Student: The target is a CBS domain-containing protein from Acetobacteraceae, possibly one domain of it, and the binder is a nanobody. Both chains are numbered sequentially, not by an antibody scheme.
Target sequence: MSNRPMQEIITRRHPVTLPPEATVQEACQAMRQHGIGAILVTDPEGRLLGIFTGRDAVCRMLAEGRDPRATRLGEVMTAKPDCMPPRMRAIEALRLMRDGGFRHVPVVEGERLVGVVSRGDFQGSEQSRLEEESCLWERL
Starting nanobody: EVQLVESGGGLVQAGGSLRLSCAASGSISDFFAMGWYRQAPGKQRVVVASIFKGGSTYYSNSVKGRFTISRDNAKNTVYLQMNSLKPEDTAVYYCWLHKIVGGNYWGQGTQVTVSS

Tutor: Everything said here about structure or binding comes from computation, not from measurement.

Student: The first design carries two mutations: F to L at position 32, in the binder's CDR1, and S to M at position 56, in its CDR2. How does it do?

Tutor: It is predicted to bind more weakly than the parent sequence, so neither mutation is kept. In the parent, binder F32 lies against L18, P19, A22 and E26 of the target, while binder S56 hydrogen-bonds to target E26. L32 keeps only L18, and M56 gives up the hydrogen bond to rest on T23. Leucine probably covers less of this patch than a flat aromatic ring does, but the two changes came together, so the loss can't be assigned to either.

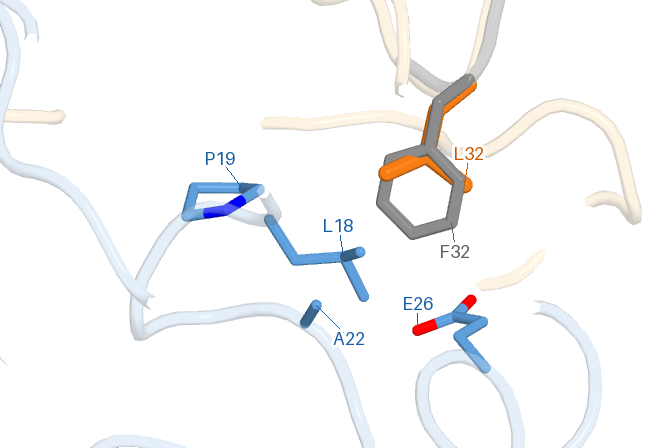
F to L at position 32, with the old side chain in gray, the new one in orange and target residues L18, P19, A22 and E26 in blue. Here and below, any dashes link polar atoms that lie close in one sampled model; the text counts only contacts that most of the models share.

Student: What about S to Y at position 56 alone, in CDR2?

Tutor: Computed binding goes down by a large margin, and S56 stays. The serine's hydrogen bond to target E26 is gone, and the model can't settle on a placement for the tyrosine. A likely reason is size: a bulky ring takes the place of a small polar side chain.

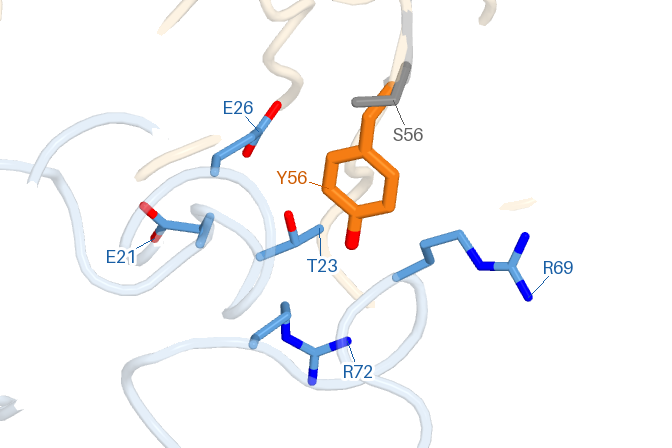
S to Y at position 56, shown with target residues E21, T23, E26, R69 and R72.

Student: Now CDR3, with H to V at position 98.

Tutor: This one scores below the parent sequence in the predictions, so H98 remains. The histidine is busy: its side chain hydrogen-bonds to both the backbone and the side chain of target T17, and it also touches L18 and P19. V98 has no reliable placement. Valine's side chain can't hydrogen-bond at all, which probably accounts for at least part of the drop.

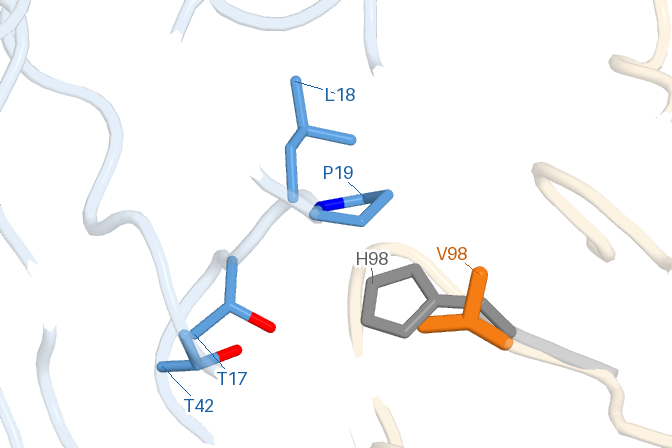
H to V at position 98, shown with target residues T17, L18, P19 and T42.

Student: And Y to T at position 58, at the end of CDR2?

Tutor: Predicted affinity decreases sharply, and the parent sequence is unchanged. Binder Y58 sits against target E21 and R72. Threonine is much smaller and has no ring, so it probably can't cover both residues, and its position is uncertain in the model.

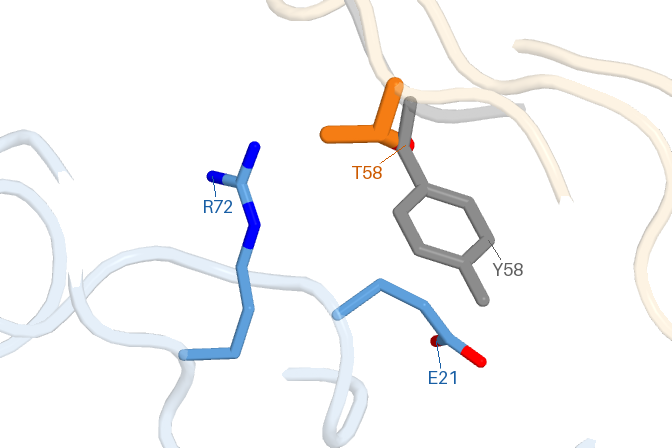
Y to T at position 58, shown with target residues E21 and R72.

Student: Back to CDR1: F to Y at position 32, this time by itself. The ring is kept and a hydroxyl is added.

Tutor: It is predicted to bind more weakly, so F32 is retained. Y32 still meets target L18 but loses P19, A22 and E26. Elsewhere, binder I100 picks up a contact with target A30, which doesn't make up for the loss. The added hydroxyl makes the ring more polar, and that may suit this largely nonpolar patch less well.

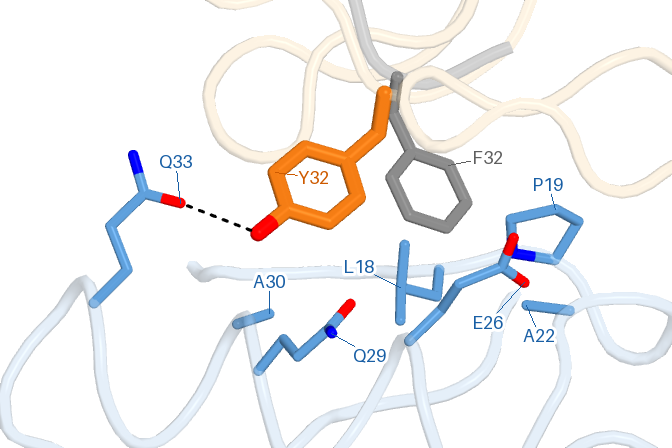
F to Y at position 32, shown with target residues L18, P19, A22, E26, Q29, A30 and Q33.

Student: Next is T to K at position 57, in CDR2.

Tutor: Computed binding goes up, and K57 joins the parent sequence. The contacts don't show why. Residue 57 meets the target through its own backbone, which hydrogen-bonds to R72, and that bond is there before and after. The lysine side chain makes no listed contact of its own.

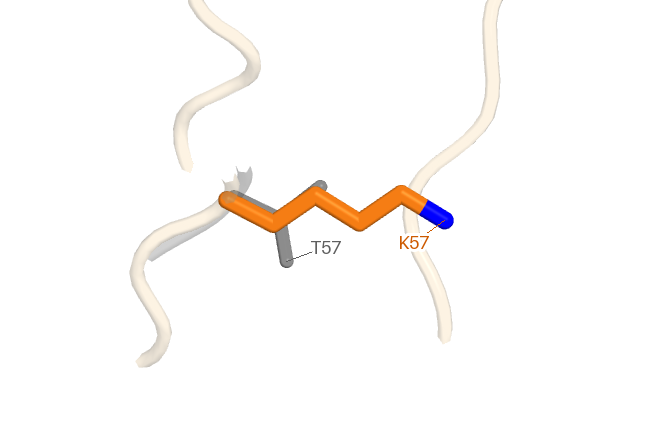
T to K at position 57, where no target residue is close enough to be drawn.

Student: With K57 in place, consider G to F at position 103, in CDR3.

Tutor: The mutation is predicted to diminish binding severely, so G103 stays. The glycine only grazes target T17, and F103 finds no lasting contact with the target, so the contacts explain little. One possibility is that a large ring is hard to accommodate where there was no side chain before.

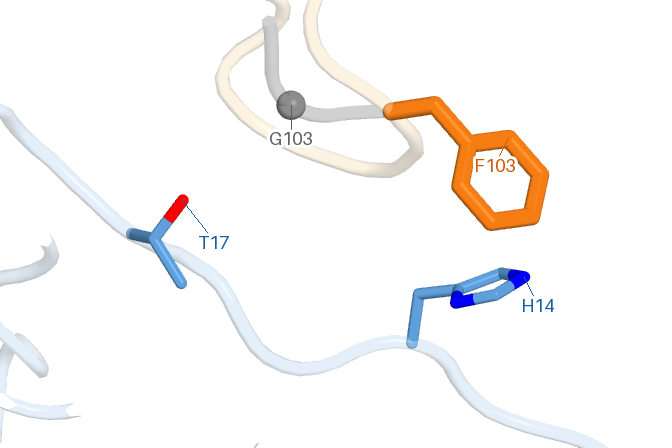
G to F at position 103, shown with target residues H14 and T17.

Student: Another glycine, then: G to S at position 54, in CDR2.

Tutor: This design is predicted to bind more tightly, and S54 is carried forward. G54 had no steady contact with the target, whereas S54 hydrogen-bonds to target E26 and rests against it. A small hydroxyl is a natural partner for an acidic side chain, so the new bond probably contributes to the gain.

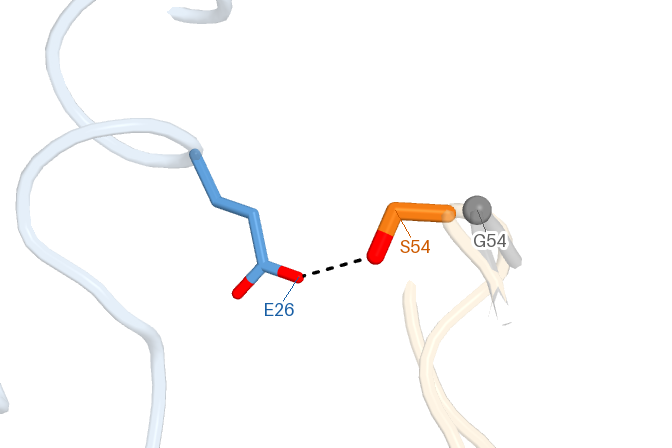
G to S at position 54, shown with target residue E26.

Student: On the parent with S54 and K57, F to Y at position 32 returns, now paired with V to M at position 101 in CDR3.

Tutor: The pair scores far below the parent sequence, and both mutations are dropped. Y32 touches target L18 and E26 and hydrogen-bonds to E26, but leaves P19 and A22. M101 keeps the valine's contact with target H14 and adds H34, and binder F52 gains P19. Against that, S54 no longer rests on E26 and H98 no longer touches L18. The lost contacts may matter more than the new ones, though the pair doesn't show which mutation does the harm.

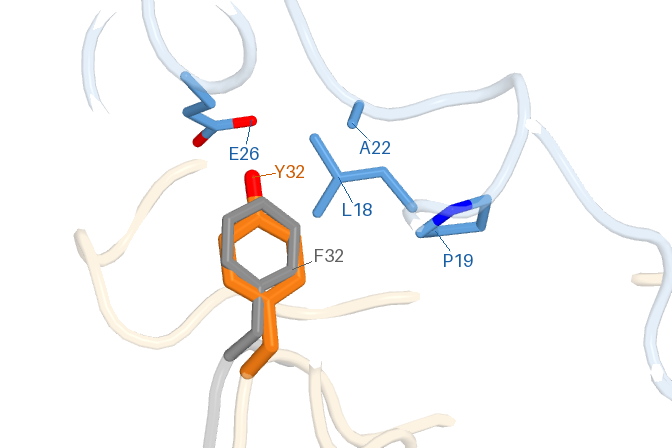
F to Y at position 32, shown with target residues L18, P19, A22 and E26.

Student: CDR2 has a phenylalanine too. What does F to Y at position 52 do?

Tutor: Predicted affinity decreases by a wide margin, so F52 is kept. In the current parent, F52 lies against target E21, A22 and E26. With tyrosine the model no longer gives a dependable placement. The two side chains differ only by a hydroxyl, so the extra polarity or the slightly greater size is the likely problem.

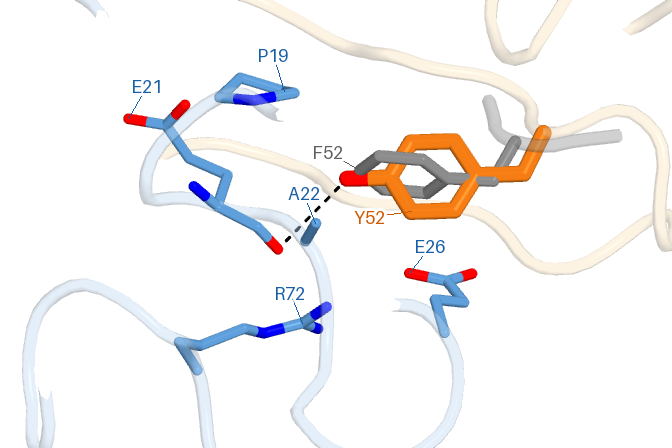
F to Y at position 52, shown with target residues P19, E21, A22, E26 and R72.

Student: Position 58 again, this time Y to S.

Tutor: Computed binding goes down steeply, just as it does with threonine, and Y58 stays. The contacts with target E21 and R72 are lost from the confident picture. Serine, like threonine, is small and lacks a ring, which again is the probable reason.

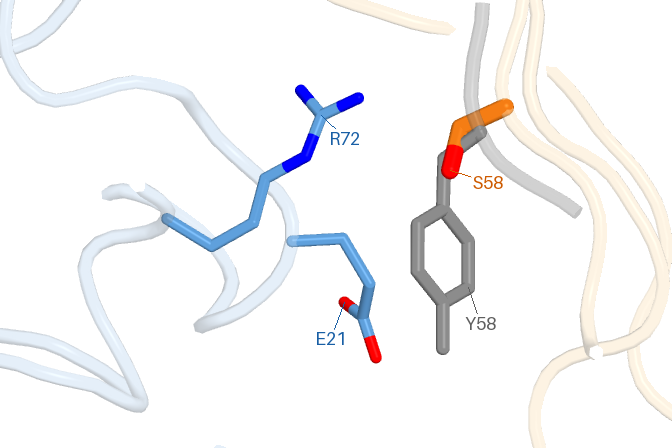
Y to S at position 58, shown with target residues E21 and R72.

Student: Now two arginines at once: F to R at position 52 in CDR2, and N to R at position 104 in CDR3.

Tutor: The design is predicted to bind much more weakly, and neither arginine is kept. F52 gives up its packing on target E21, A22 and E26. The side chain of N104 had hydrogen-bonded to the backbone of target D43 and P44, and that goes too. Neither arginine is placed with confidence. Long, charged side chains are probably poor substitutes for a nonpolar ring and a compact neutral amide, but the two effects can't be separated here.

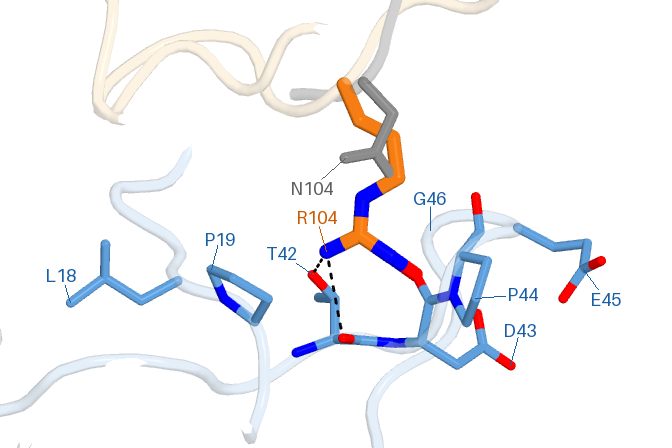
N to R at position 104, shown with target residues L18, P19, T42, D43, P44, E45 and G46.

Student: Another pair: S to E at position 54 in CDR2, with V to F at position 101 in CDR3.

Tutor: Together they are predicted to diminish binding by a large amount, so S54 and V101 remain. E54 loses the serine's hydrogen bond and merely grazes target E26 and Q29. F101 actually reaches more of the target than valine does, touching H14, V16 and H34. Bringing a negative charge near the negative E26 is a plausible cause, but the phenylalanine can't be cleared, since it was not tried alone.

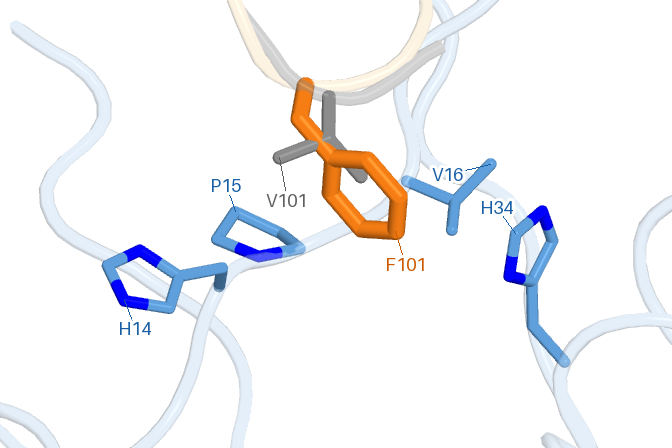
V to F at position 101, shown with target residues H14, P15, V16 and H34.

Student: What if the acid goes next door instead, with S to D at position 56?

Tutor: It scores far below the parent sequence in the predictions, and S56 stays. D56 does form a salt bridge with target R72. It also puts a negative charge close to target E26, in place of a hydrogen bond, and S54 loses its packing on E26. Repulsion between the like charges probably outweighs the new salt bridge.

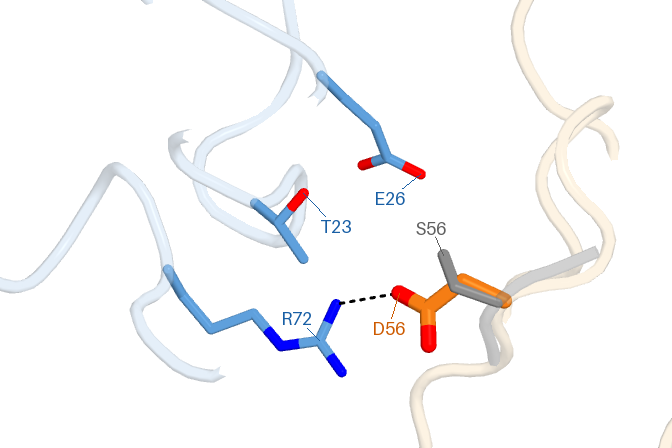
S to D at position 56, shown with target residues T23, E26 and R72.

Student: N to E at position 104 tests that CDR3 asparagine alone.

Tutor: Computed binding falls a long way, so N104 is kept. The asparagine's hydrogen bonds to the backbone of target D43 and P44 are gone, and E104 has no settled position. A charged acid probably can't stand in for the neutral amide at this loop.

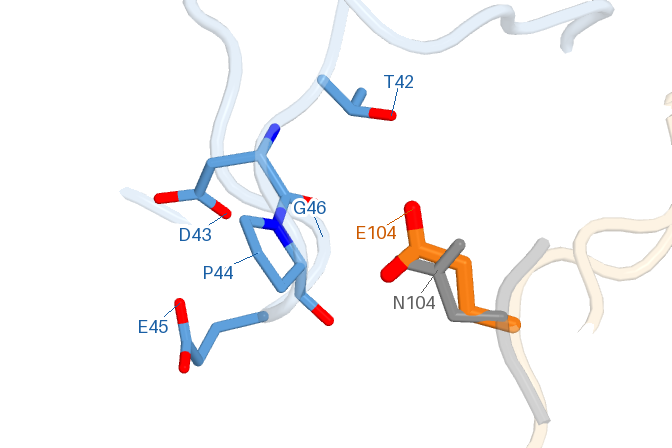
N to E at position 104, shown with target residues T42, D43, P44, E45 and G46.

Student: Here is F to Y at position 32 once more, alongside Y to V at position 58.

Tutor: The design is predicted to bind far more weakly, and the parent sequence stands. Neither new side chain is confidently placed, so the contacts of F32 with L18, P19, A22 and E26 and those of Y58 with E21 and R72 all become doubtful. Valine, like threonine and serine, lacks the ring of Y58. That may explain much of the drop, but the pair doesn't isolate it.

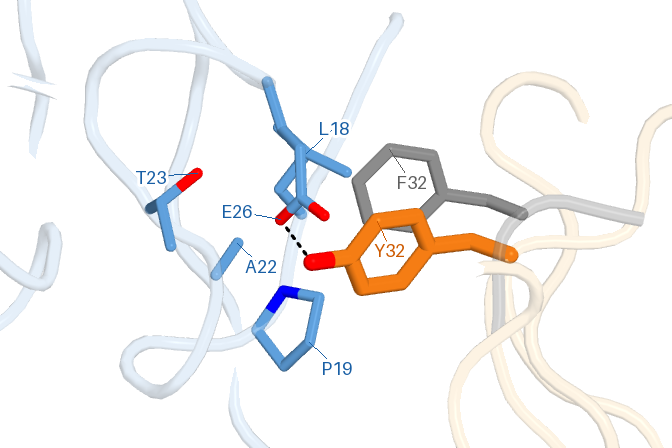
F to Y at position 32, shown with target residues L18, P19, A22, T23 and E26.

Student: Now K to I at position 57 in CDR2, together with V to I at position 101 in CDR3.

Tutor: The pair is predicted to boost binding, and both isoleucines enter the parent sequence. Position 57 keeps its backbone hydrogen bond to target R72. I101 holds on to H14 and also reaches H34, perhaps because its side chain is slightly larger than valine's. That contact may help, but M101 and F101 reached H34 as well, in designs that lost, so it can't be the whole story. Nor is it clear how the gain divides between the two mutations.

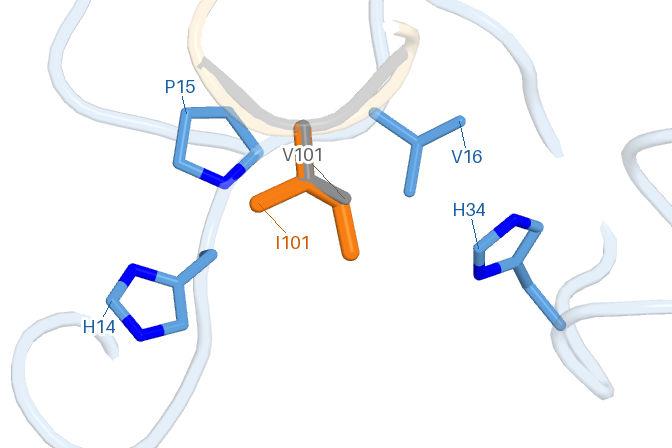
V to I at position 101, shown with target residues H14, P15, V16 and H34.

Student: With I57 and I101 in the parent, take I to R at position 57 and I to V at position 100, in CDR3.

Tutor: Predicted affinity is essentially level with the parent, so the parent sequence stays as it is. R57 keeps the backbone hydrogen bond to target R72. V100 still touches V16, L18 and H34 and still shares a backbone-to-backbone hydrogen bond with T17. With every listed contact preserved, a flat result is unsurprising.

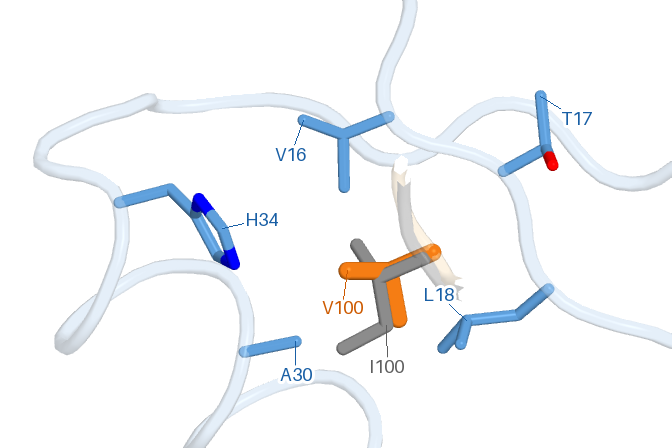
I to V at position 100, shown with target residues V16, T17, L18, A30 and H34.

Student: Which design is best overall?

Tutor: The one with S54, I57 and I101, which is predicted to bind far more tightly than the starting nanobody.
Best design: EVQLVESGGGLVQAGGSLRLSCAASGSISDFFAMGWYRQAPGKQRVVVASIFKSGSIYYSNSVKGRFTISRDNAKNTVYLQMNSLKPEDTAVYYCWLHKIIGGNYWGQGTQVTVSS

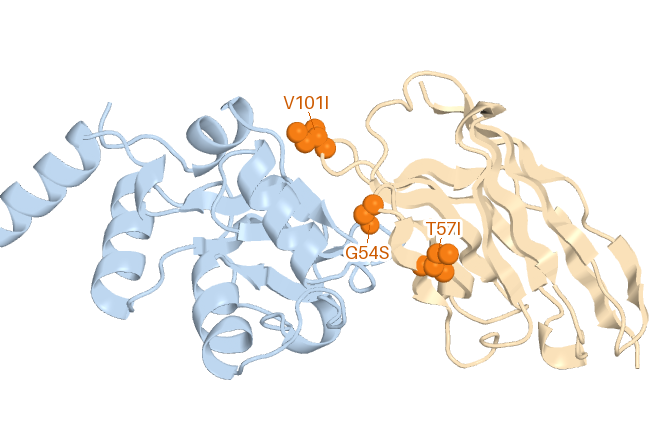
The whole final complex, with the target in pale blue, the binder in pale orange and the side chains that differ from the start as orange spheres.

Student: So what does this target want from a binder?

Tutor: The predictions favor aromatic rings over the patch formed by target L18, P19, A22, E21 and E26. Binder positions 32 and 52 should stay phenylalanine, since even tyrosine loses at each when tried alone. Position 58 needs its tyrosine against E21 and R72; threonine and serine both fail there, and valine fails in a pair.

Around target E26, the predictions favor small, neutral, polar side chains: serine at 54 and at 56. Avoid acids here. Aspartate at 56 does badly alone, and glutamate at 54 does badly in a pair. Tyrosine at 56 is also a poor choice.

In CDR3, keep H98 for its hydrogen bonds to T17, and N104 for those to the backbone of D43 and P44. Keep G103 free of a bulky ring. Position 100 wants a branched, nonpolar side chain, and valine seems to serve about as well as isoleucine, though it was tried only alongside another mutation.

Two positions call for more caution. Position 57 contacts the target through its backbone and tolerates varied side chains; lysine beats threonine there for reasons the contacts don't reveal. At 101, isoleucine is in the best design, but its own share of the gain is unknown, and methionine and phenylalanine appeared only in losing pairs. More contacts alone don't guarantee a better prediction.